# Design review: a nanobody against a DUF4251 domain-containing protein

This site on the DUF4251 domain-containing protein poses a mixed chemical problem. A short helix and its neighboring loops expose hydrophobic side chains among polar residues and open stretches of backbone. A binder has to cover the greasy surface while giving any polar group it buries a partner to replace water.

All structures and binding outcomes here come from a predictive model, and none has been measured experimentally.

Target sequence: MKRFVFFISMIFVLFSCASSKNVTQAEIDNLNALIESKTFEIEAEWAEPMVTNAMAQIANAGLLPIGSNAGNINLVGNSNFFKMKKDTVAAYLPYFGERQAGGSYGGTDIGIEFEGVPKDLVVSEDKENSYKISFKIKDKNTTTENYNVIVRVYPSLSSTIYVNSTQKNSIRYRGKVLKTSEEK

Starting nanobody: QVQLVESGGSLVQPGGSLRLSCAASGRDLSWFIIGWFRQAPGKEREFVAAIFWISGPTNYADSAKGRFTLSRDNTKNTVYLQMNSLKPDDTAVYYCAAVNLGGLRSDGLEYQYWGQGTQVTVSS

The predicted pose of the binder on its target:
Amino acid sequence: MKRFVFFISMIFVLFSCASSKNVTQAEIDNLNALIESKTFEIEAEWAEPMVTNAMAQIANAGLLPIGSNAGNINLVGNSNFFKMKKDTVAAYLPYFGERQAGGSYGGTDIGIEFEGVPKDLVVSEDKENSYKISFKIKDKNTTTENYNVIVRVYPSLSSTIYVNSTQKNSIRYRGKVLKTSEEK
Amino acid sequence: QVQLVESGGSLVQPGGSLRLSCAASGRDLSWFIIGWFRQAPGKEREFVAAIFWISGPTNYADSAKGRFTLSRDNTKNTVYLQMNSLKPDDTAVYYCAAVNLGGLRSDGLEYQYWGQGTQVTVSS
């Protein structure tokens, strides 16, 4: 007969494996390799726009997605991306808020969209074994709109994307690097 | 550019029901609020109801609560306003309107796109 003590020991080992609290060396090494490859994709899960009167009115009317408020918008059900692929970057990120330059609305593309070779690309290590990626790029559809972009990626693959624009209020996104198809 | 076309307005008796449609075309509606407004003769346009397209939350004016229901059809890019228990005071031209959350004005919520309207008449 198998001993009850053996089964308790097996269960305890399984629980111990599930409670890791710290960033592992494997996670750090995987992030380093990911950054060195310059090939990855981020999906944003939250947008953090500037809070405005219009956004507050929408929030107060109960019209935002479940779990959202005027400064923290849940992006569930919307396809979005930031991609790095060798020498190019591409993104489509929904924008929420006011347009600053030009003064007009309607008829124009309102999202944050770019595709091309970034200018002034800097990749540097940051706190907590994270990486900071900063660059400049023009909007895909509106050649007079320029973005300053800062991407941070952590060993957990959690990430943030900060976008500052000549024609939009600044906005931040929180999301994660997508796993490769071979891993998931 | 978003184009909005209302339909379904007609003459109905008090206590009757009517369904209005707002068909949208021109672009993806994911981050749009679609609203219904109405304007009776000699009155200002007033809010009736609104829906946030991608997730479906709704908001109703007090005059519409309990009687009117918004819904949407993703495959047709269409919003429906089901109006029940209609009253003579509901007689108006009903307008569909839309606003993108990325194109807001600084001073408050204003809808950017408007349909031409559909007449609803509730005869006494």

Numbering is sequential along each chain, not by an antibody scheme. The nanobody reaches the target with all three binding loops, CDR1, CDR2 and CDR3. Each mutant is built on and compared with the current lead, initially the starting design.

## The hydrophobic patch and its rim

L101D replaces a CDR3 leucine that rests against target Ile58 and Phe96 and pairs its backbone with Gly97. In this mutant, the binder's predicted hold on the target is far weaker. No reliable pose emerges, probably because a carboxylate is costly to bury among nonpolar side chains.

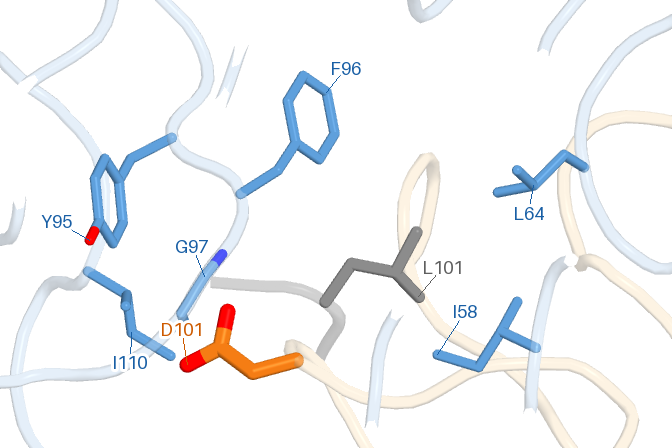
L101D is overlaid on the earlier pose near target Ile58, Phe96 and Gly97, with the old side chain gray, the new one orange and target residues blue. Here and below, any dashes link polar atoms that lie close in one sampled model; the text goes by what most predictions agree on, which may be fewer bonds.

N59F+G102Y changes binder Asn59, which touches target Ala61 and Leu63, and binder Gly102, which only grazes the target loop around Gly97. Predicted binding worsens sharply. Phe59 keeps the same partners and Tyr102 reaches target Tyr92, Pro94 and Ile110, but CDR2 loses contacts at Ala50, Ile54 and Ser55. The added bulk may shift the binder, though neither ring can be blamed alone.

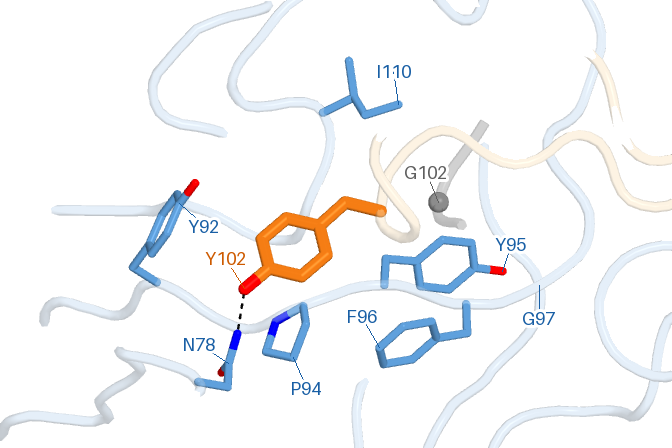
G102Y is shown with target Tyr92, Pro94 and Ile110.

R105V exchanges a CDR3 arginine lying against target Tyr105 for a short, branched residue. The mutation is predicted to render the binder far less potent at binding, and the complex cannot be modelled with confidence. Lost packing may contribute, as may a change in the shape of CDR3.

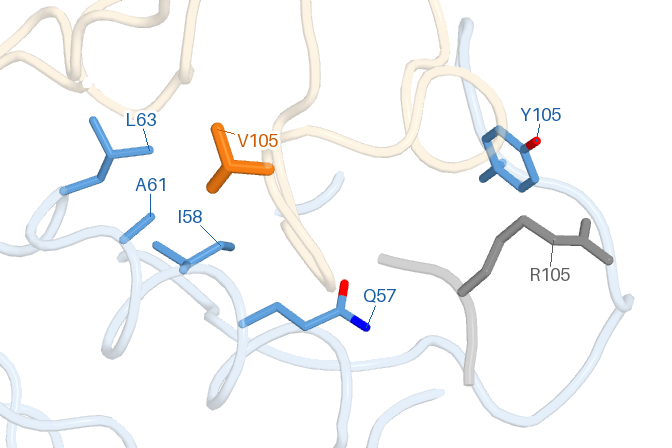
R105V is overlaid on the earlier pose with target Gln57, Ile58 and Tyr105.

A50N puts an amide where binder Ala50 meets target Leu63. With this mutation, the complex is expected to be much less stable. Asn50 still touches Leu63, but binder Asn59 loses that contact, and binder Gln112 leaves target Tyr105. A larger, polar group probably fits poorly beside the leucine.

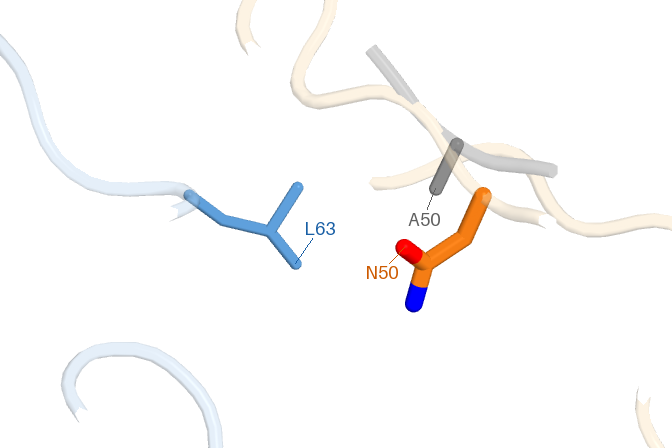
A50N is shown beside target Leu63.

G102S+L109F alters the lightly engaged binder Gly102 together with Leu109, which lies on target Gln57 and Ile58 and hydrogen-bonds to Gln57 through its backbone. Computed affinity is greatly diminished versus the current lead. Ser102 touches target Ile110 and Phe109 adds target Ala54, but binder Leu101 loses its backbone bond to target Gly97. Either mutation could be pulling CDR3 out of register.

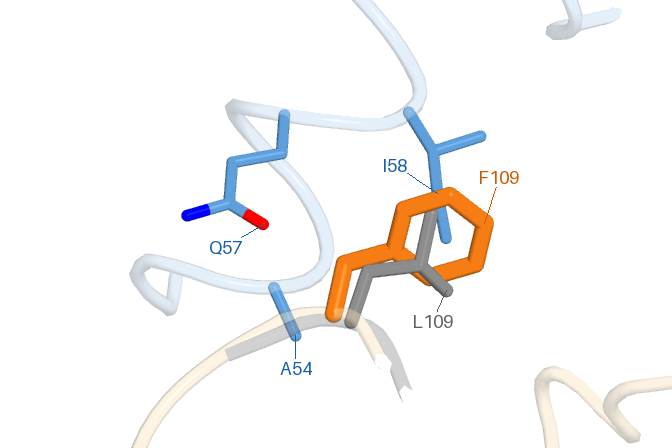
L109F is shown against target Ala54, Gln57 and Ile58.

I33N+L104I changes binder Ile33, which covers target Ile58 and Leu63, and binder Leu104, which contacts target Ala54, Met55 and Ile58 and pairs its backbone with Gly97. This mutant probably binds much less strongly, according to the model, which finds no dependable pose. New polarity at position 33 and altered branching at 104 are both plausible causes.

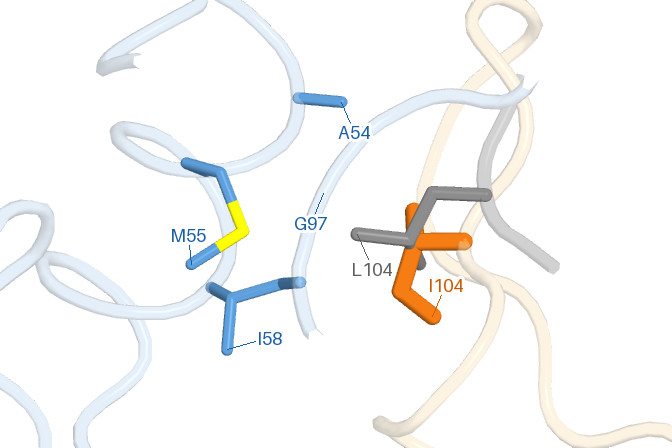
L104I is shown with target Ala54, Met55, Ile58 and Gly97.

## CDR3 and the loop beyond target Gly97

Y113W enlarges a CDR3 aromatic residue that sits on target Gly106. In this mutant, the modelled hold on the target is essentially unchanged. Trp113 keeps that contact, while binder Asn100 and Gln112 lose theirs. The larger ring seems to offer nothing extra, and the starting design remains the current lead.

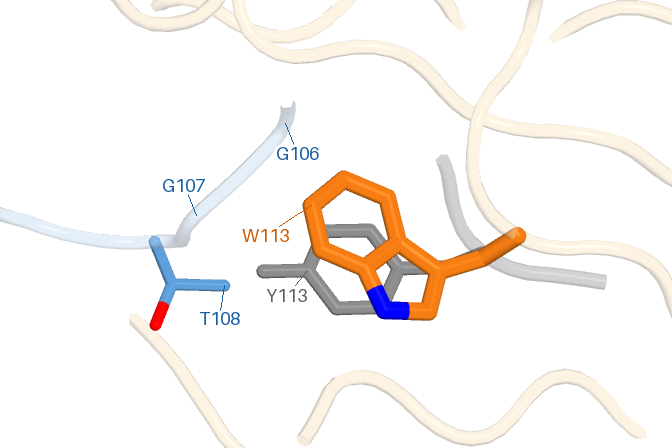
Y113W is shown near target Gly106, Gly107 and Thr108.

G103Y adds a side chain where binder Gly103 only skims target Gly97, Tyr105 and Ile110. Predicted binding improves, and the mutant becomes the current lead. Tyr103 pairs its backbone with target Gly97, lies against Arg99 and Asp109, and hydrogen-bonds to Arg99. The backbone of binder Gly102 also bonds to that arginine. Tyrosine's flat ring and polar tip likely suit this charged surface, outweighing contacts lost at binder Asn100 and Gln112.

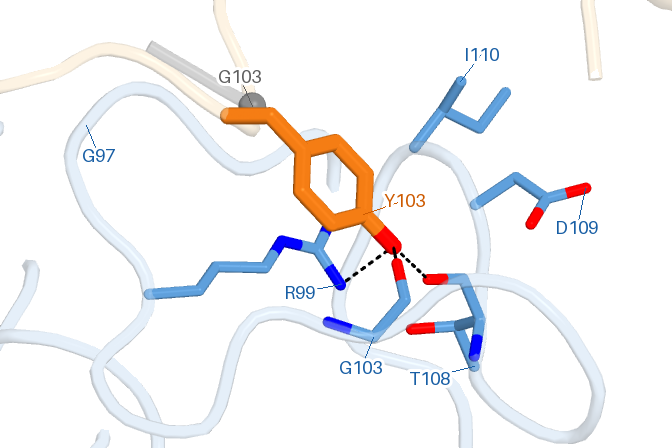
G103Y is shown with target Gly97, Arg99 and Asp109.

## The helix and the surface around target Leu63

L109W places a bulky indole where binder Leu109 meets Gln57 and Ile58 of the target helix. The mutation renders the binder far less potent at binding in the prediction. Trp109 adds contact with target Ala54 but loses the backbone bond to Gln57, and binder Tyr103 loses its bond to target Arg99. Together with the earlier mutant containing L109F, this suggests limited room for a ring.

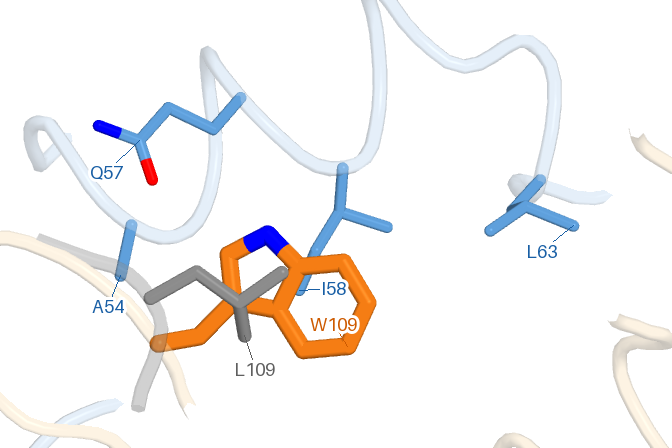
L109W is shown against target Ala54, Gln57 and Ile58.

N59Y replaces a CDR2 asparagine that touches target Ala61 and Leu63 and, in the current lead, hydrogen-bonds to the Ala61 backbone. If the binder acquires N59Y, the complex is expected to be less stable. Tyr59 keeps the packing without the bond, so the small amide probably suits this exposed backbone better.

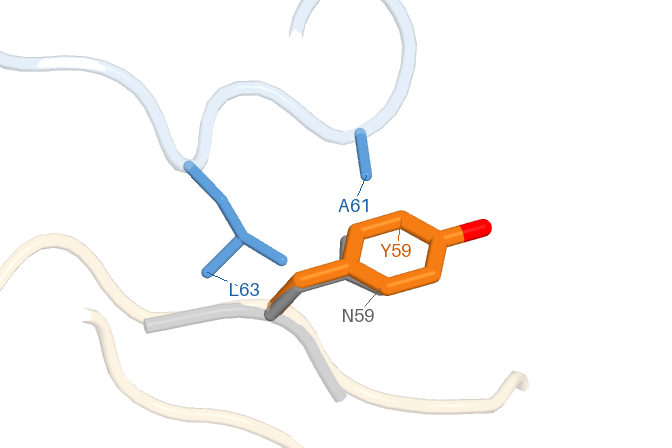
N59Y is shown beside target Ala61 and Leu63.

F52L+G108R changes binder Phe52, which lies on target Leu63 and Pro65, and binder Gly108, which brushes target Asn53, Ala54 and Gln57. Predicted affinity improves over the current lead, and both mutations are carried forward. Leu52 adds contact with target Leu64, while Arg108 stays marginal. In CDR1, Trp31 gains target Pro65 and Ile73, and Asp28 bonds to target Tyr92, although some CDR3 contacts lapse. The smaller leucine may let CDR1 settle closer, but the two mutations are not tested separately.

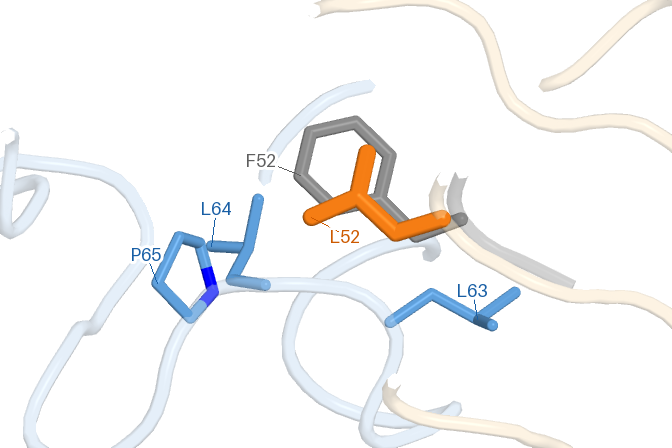
F52L is shown with target Leu63, Leu64 and Pro65.

R105P replaces binder Arg105, which has no consistent target contact in the current lead. The model indicates that this mutant probably binds far less strongly, and it yields no trustworthy pose. Direct contacts do not explain the loss. Proline and valine both restrict the backbone, so both may disfavor the conformation that CDR3 needs.

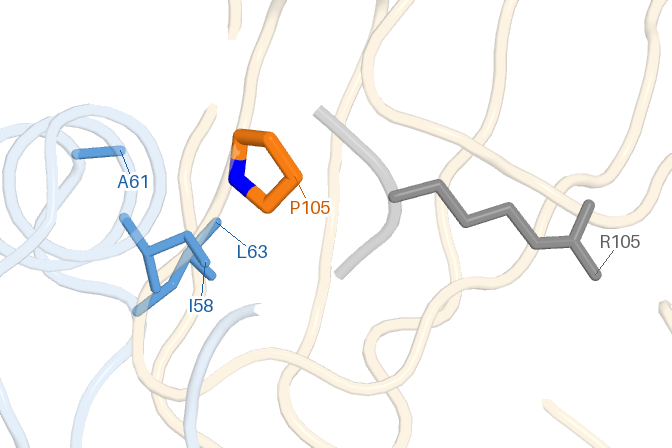
R105P is overlaid on the earlier pose near target Ile58, Ala61 and Leu63.

D28I+L101Y changes binder Asp28, hydrogen-bonded to target Tyr92, and binder Leu101, which touches target Ile58 and pairs with Gly97. In this mutant, the predicted hold on the target is much weaker. Ile28 finds no lasting partner. Tyr101 keeps the leucine's contacts and adds target Leu64 and Phe96, while binder Pro57 leaves target Leu63. The lost bond, crowding by the ring, or both could be responsible.

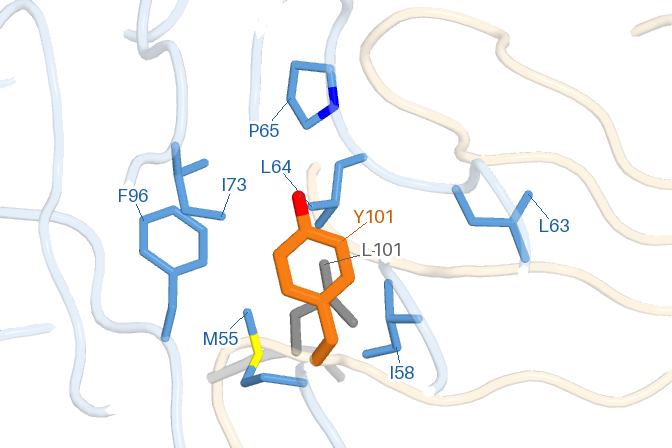
L101Y is shown among target Ile58, Leu63, Leu64 and Phe96.

P57N replaces the CDR2 proline that rests on target Leu63. Modelled binding improves, and P57N joins the current lead. Asn57 keeps that contact and hydrogen-bonds to the backbone of target Leu64, while binder Ser55 bonds to the Leu63 backbone and touches Pro65. Some packing is lost elsewhere. Proline cannot donate a hydrogen bond, so the gain plausibly comes from satisfying this loop's exposed backbone.

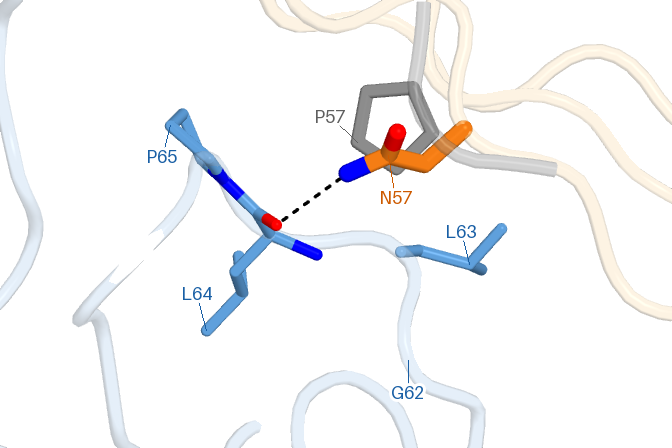
P57N is shown along target Gly62, Leu63, Leu64 and Pro65.

I33S puts a small hydroxyl side chain where binder Ile33 spans target Ile58 and Leu63. The mutation is predicted to leave the binder far less potent at binding, with no convincing placement on the target. Loss of hydrophobic cover is the likely cause, which also fits the earlier mutant containing I33N.

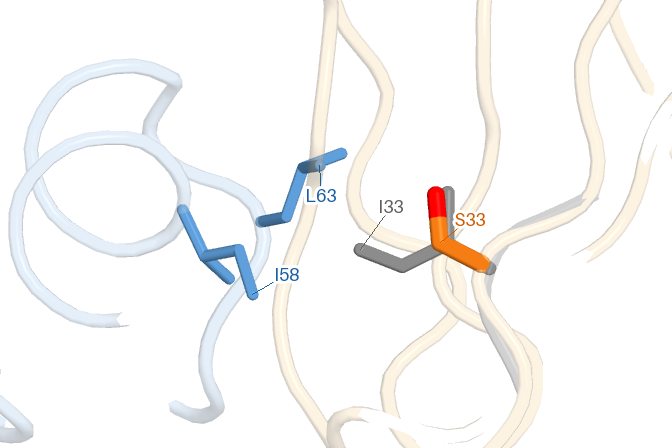
I33S is overlaid on the earlier pose with target Ile58 and Leu63.

N57R lengthens binder Asn57, which touches target Leu63 and bonds to the Leu64 backbone. With arginine here, the complex is expected to be about as stable as before. Arg57 bonds instead to the backbone of target Gly62 and lies against Leu63 and Ile66. One donor apparently substitutes for another, and the current lead keeps asparagine.

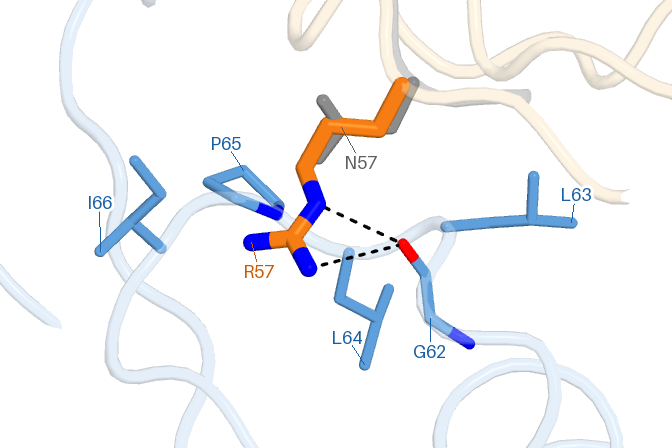
N57R is shown with target Gly62, Leu63, Leu64 and Ile66.

## The surface around target Asn78

W31M replaces a CDR1 tryptophan that contacts target Pro65, Ile73, Leu75, Asn78 and Phe96. Computed affinity falls far below that of the current lead. Met31 retains only Asn78 and Phe96. Although hydrophobic, its thin, flexible chain probably cannot fill the space that the broad indole covers.

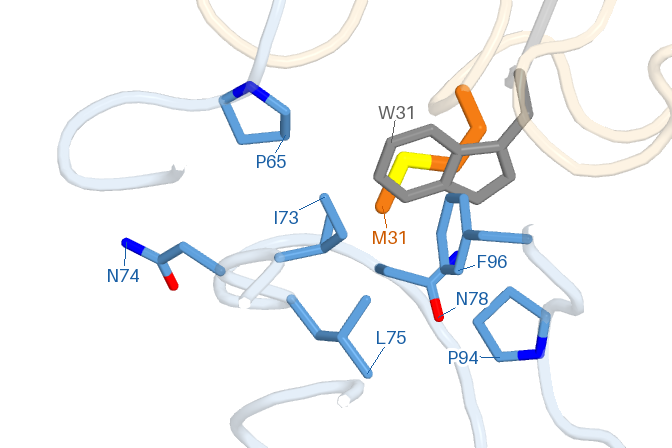
W31M is shown among target Pro65, Ile73, Leu75, Asn78 and Phe96.

I54W enlarges a CDR2 isoleucine that touches target Asn78. By prediction, the mutant probably binds about as strongly, and it is not carried forward. Trp54 extends to target Gly77, and binder Tyr113 engages target Gly106. These contacts may be too peripheral to add much.

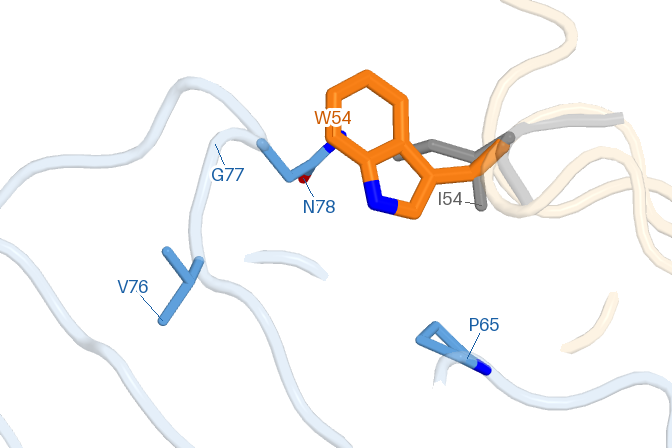
I54W is shown near target Gly77 and Asn78.

## The whole interface

The best design carries F52L+P57N+G103Y+G108R. It is predicted to bind far better than the starting nanobody, and its interface is modelled with confidence.

Final sequence: QVQLVESGGSLVQPGGSLRLSCAASGRDLSWFIIGWFRQAPGKEREFVAAILWISGNTNYADSAKGRFTLSRDNTKNTVYLQMNSLKPDDTAVYYCAAVNLGYLRSDRLEYQYWGQGTQVTVSS

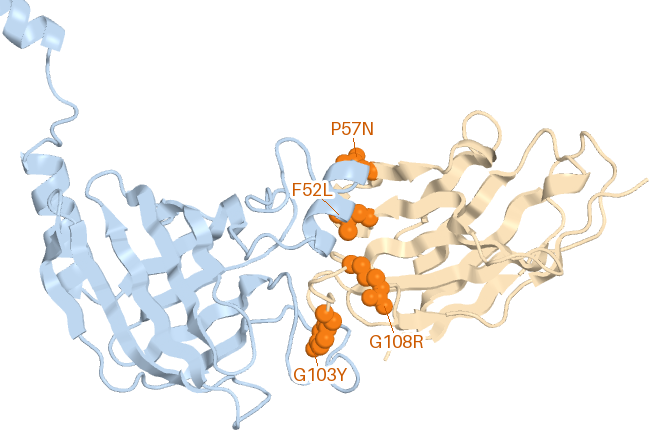
The final complex is shown with the target pale blue, the binder pale orange and the side chains that differ from the start as orange spheres.

The predictions favor a closely fitted hydrophobic center. Binder Ile33, Leu101, Leu104 and Leu109 gather around target Ile58, while binder Ile33 and Leu52 cover target Leu63. Medium-sized aliphatic side chains suit these positions. Binder position 31 calls for the breadth of tryptophan, which spans the target surface from Pro65 to Phe96.

Around that center, the predictions favor hydrogen bonds, especially to target backbone. In CDR2, Ser55, Asn57 and Asn59 bond along the target stretch from Ala61 to Leu64, with arginine an acceptable donor at position 57. In CDR3, the backbones of Leu101, Tyr103 and Leu104 pair with target Gly97, and binder Ser106 bonds to target Asn53, Ala54 and Glu98. Tyrosine at binder position 103 adds a polar ring that engages target Arg99 and Asp109.

The modelled results argue against charge at binder position 101, polar replacements at 33 or 50, a slimmer residue at 31, and valine or proline at 105. Aromatic rings at 59 and 109 are also disfavored, while tryptophan at 54 or 113 is tolerated without benefit. A larger side chain often touches more of this target without improving predicted binding, so each new contact should be weighed against the packing and hydrogen bonds it displaces.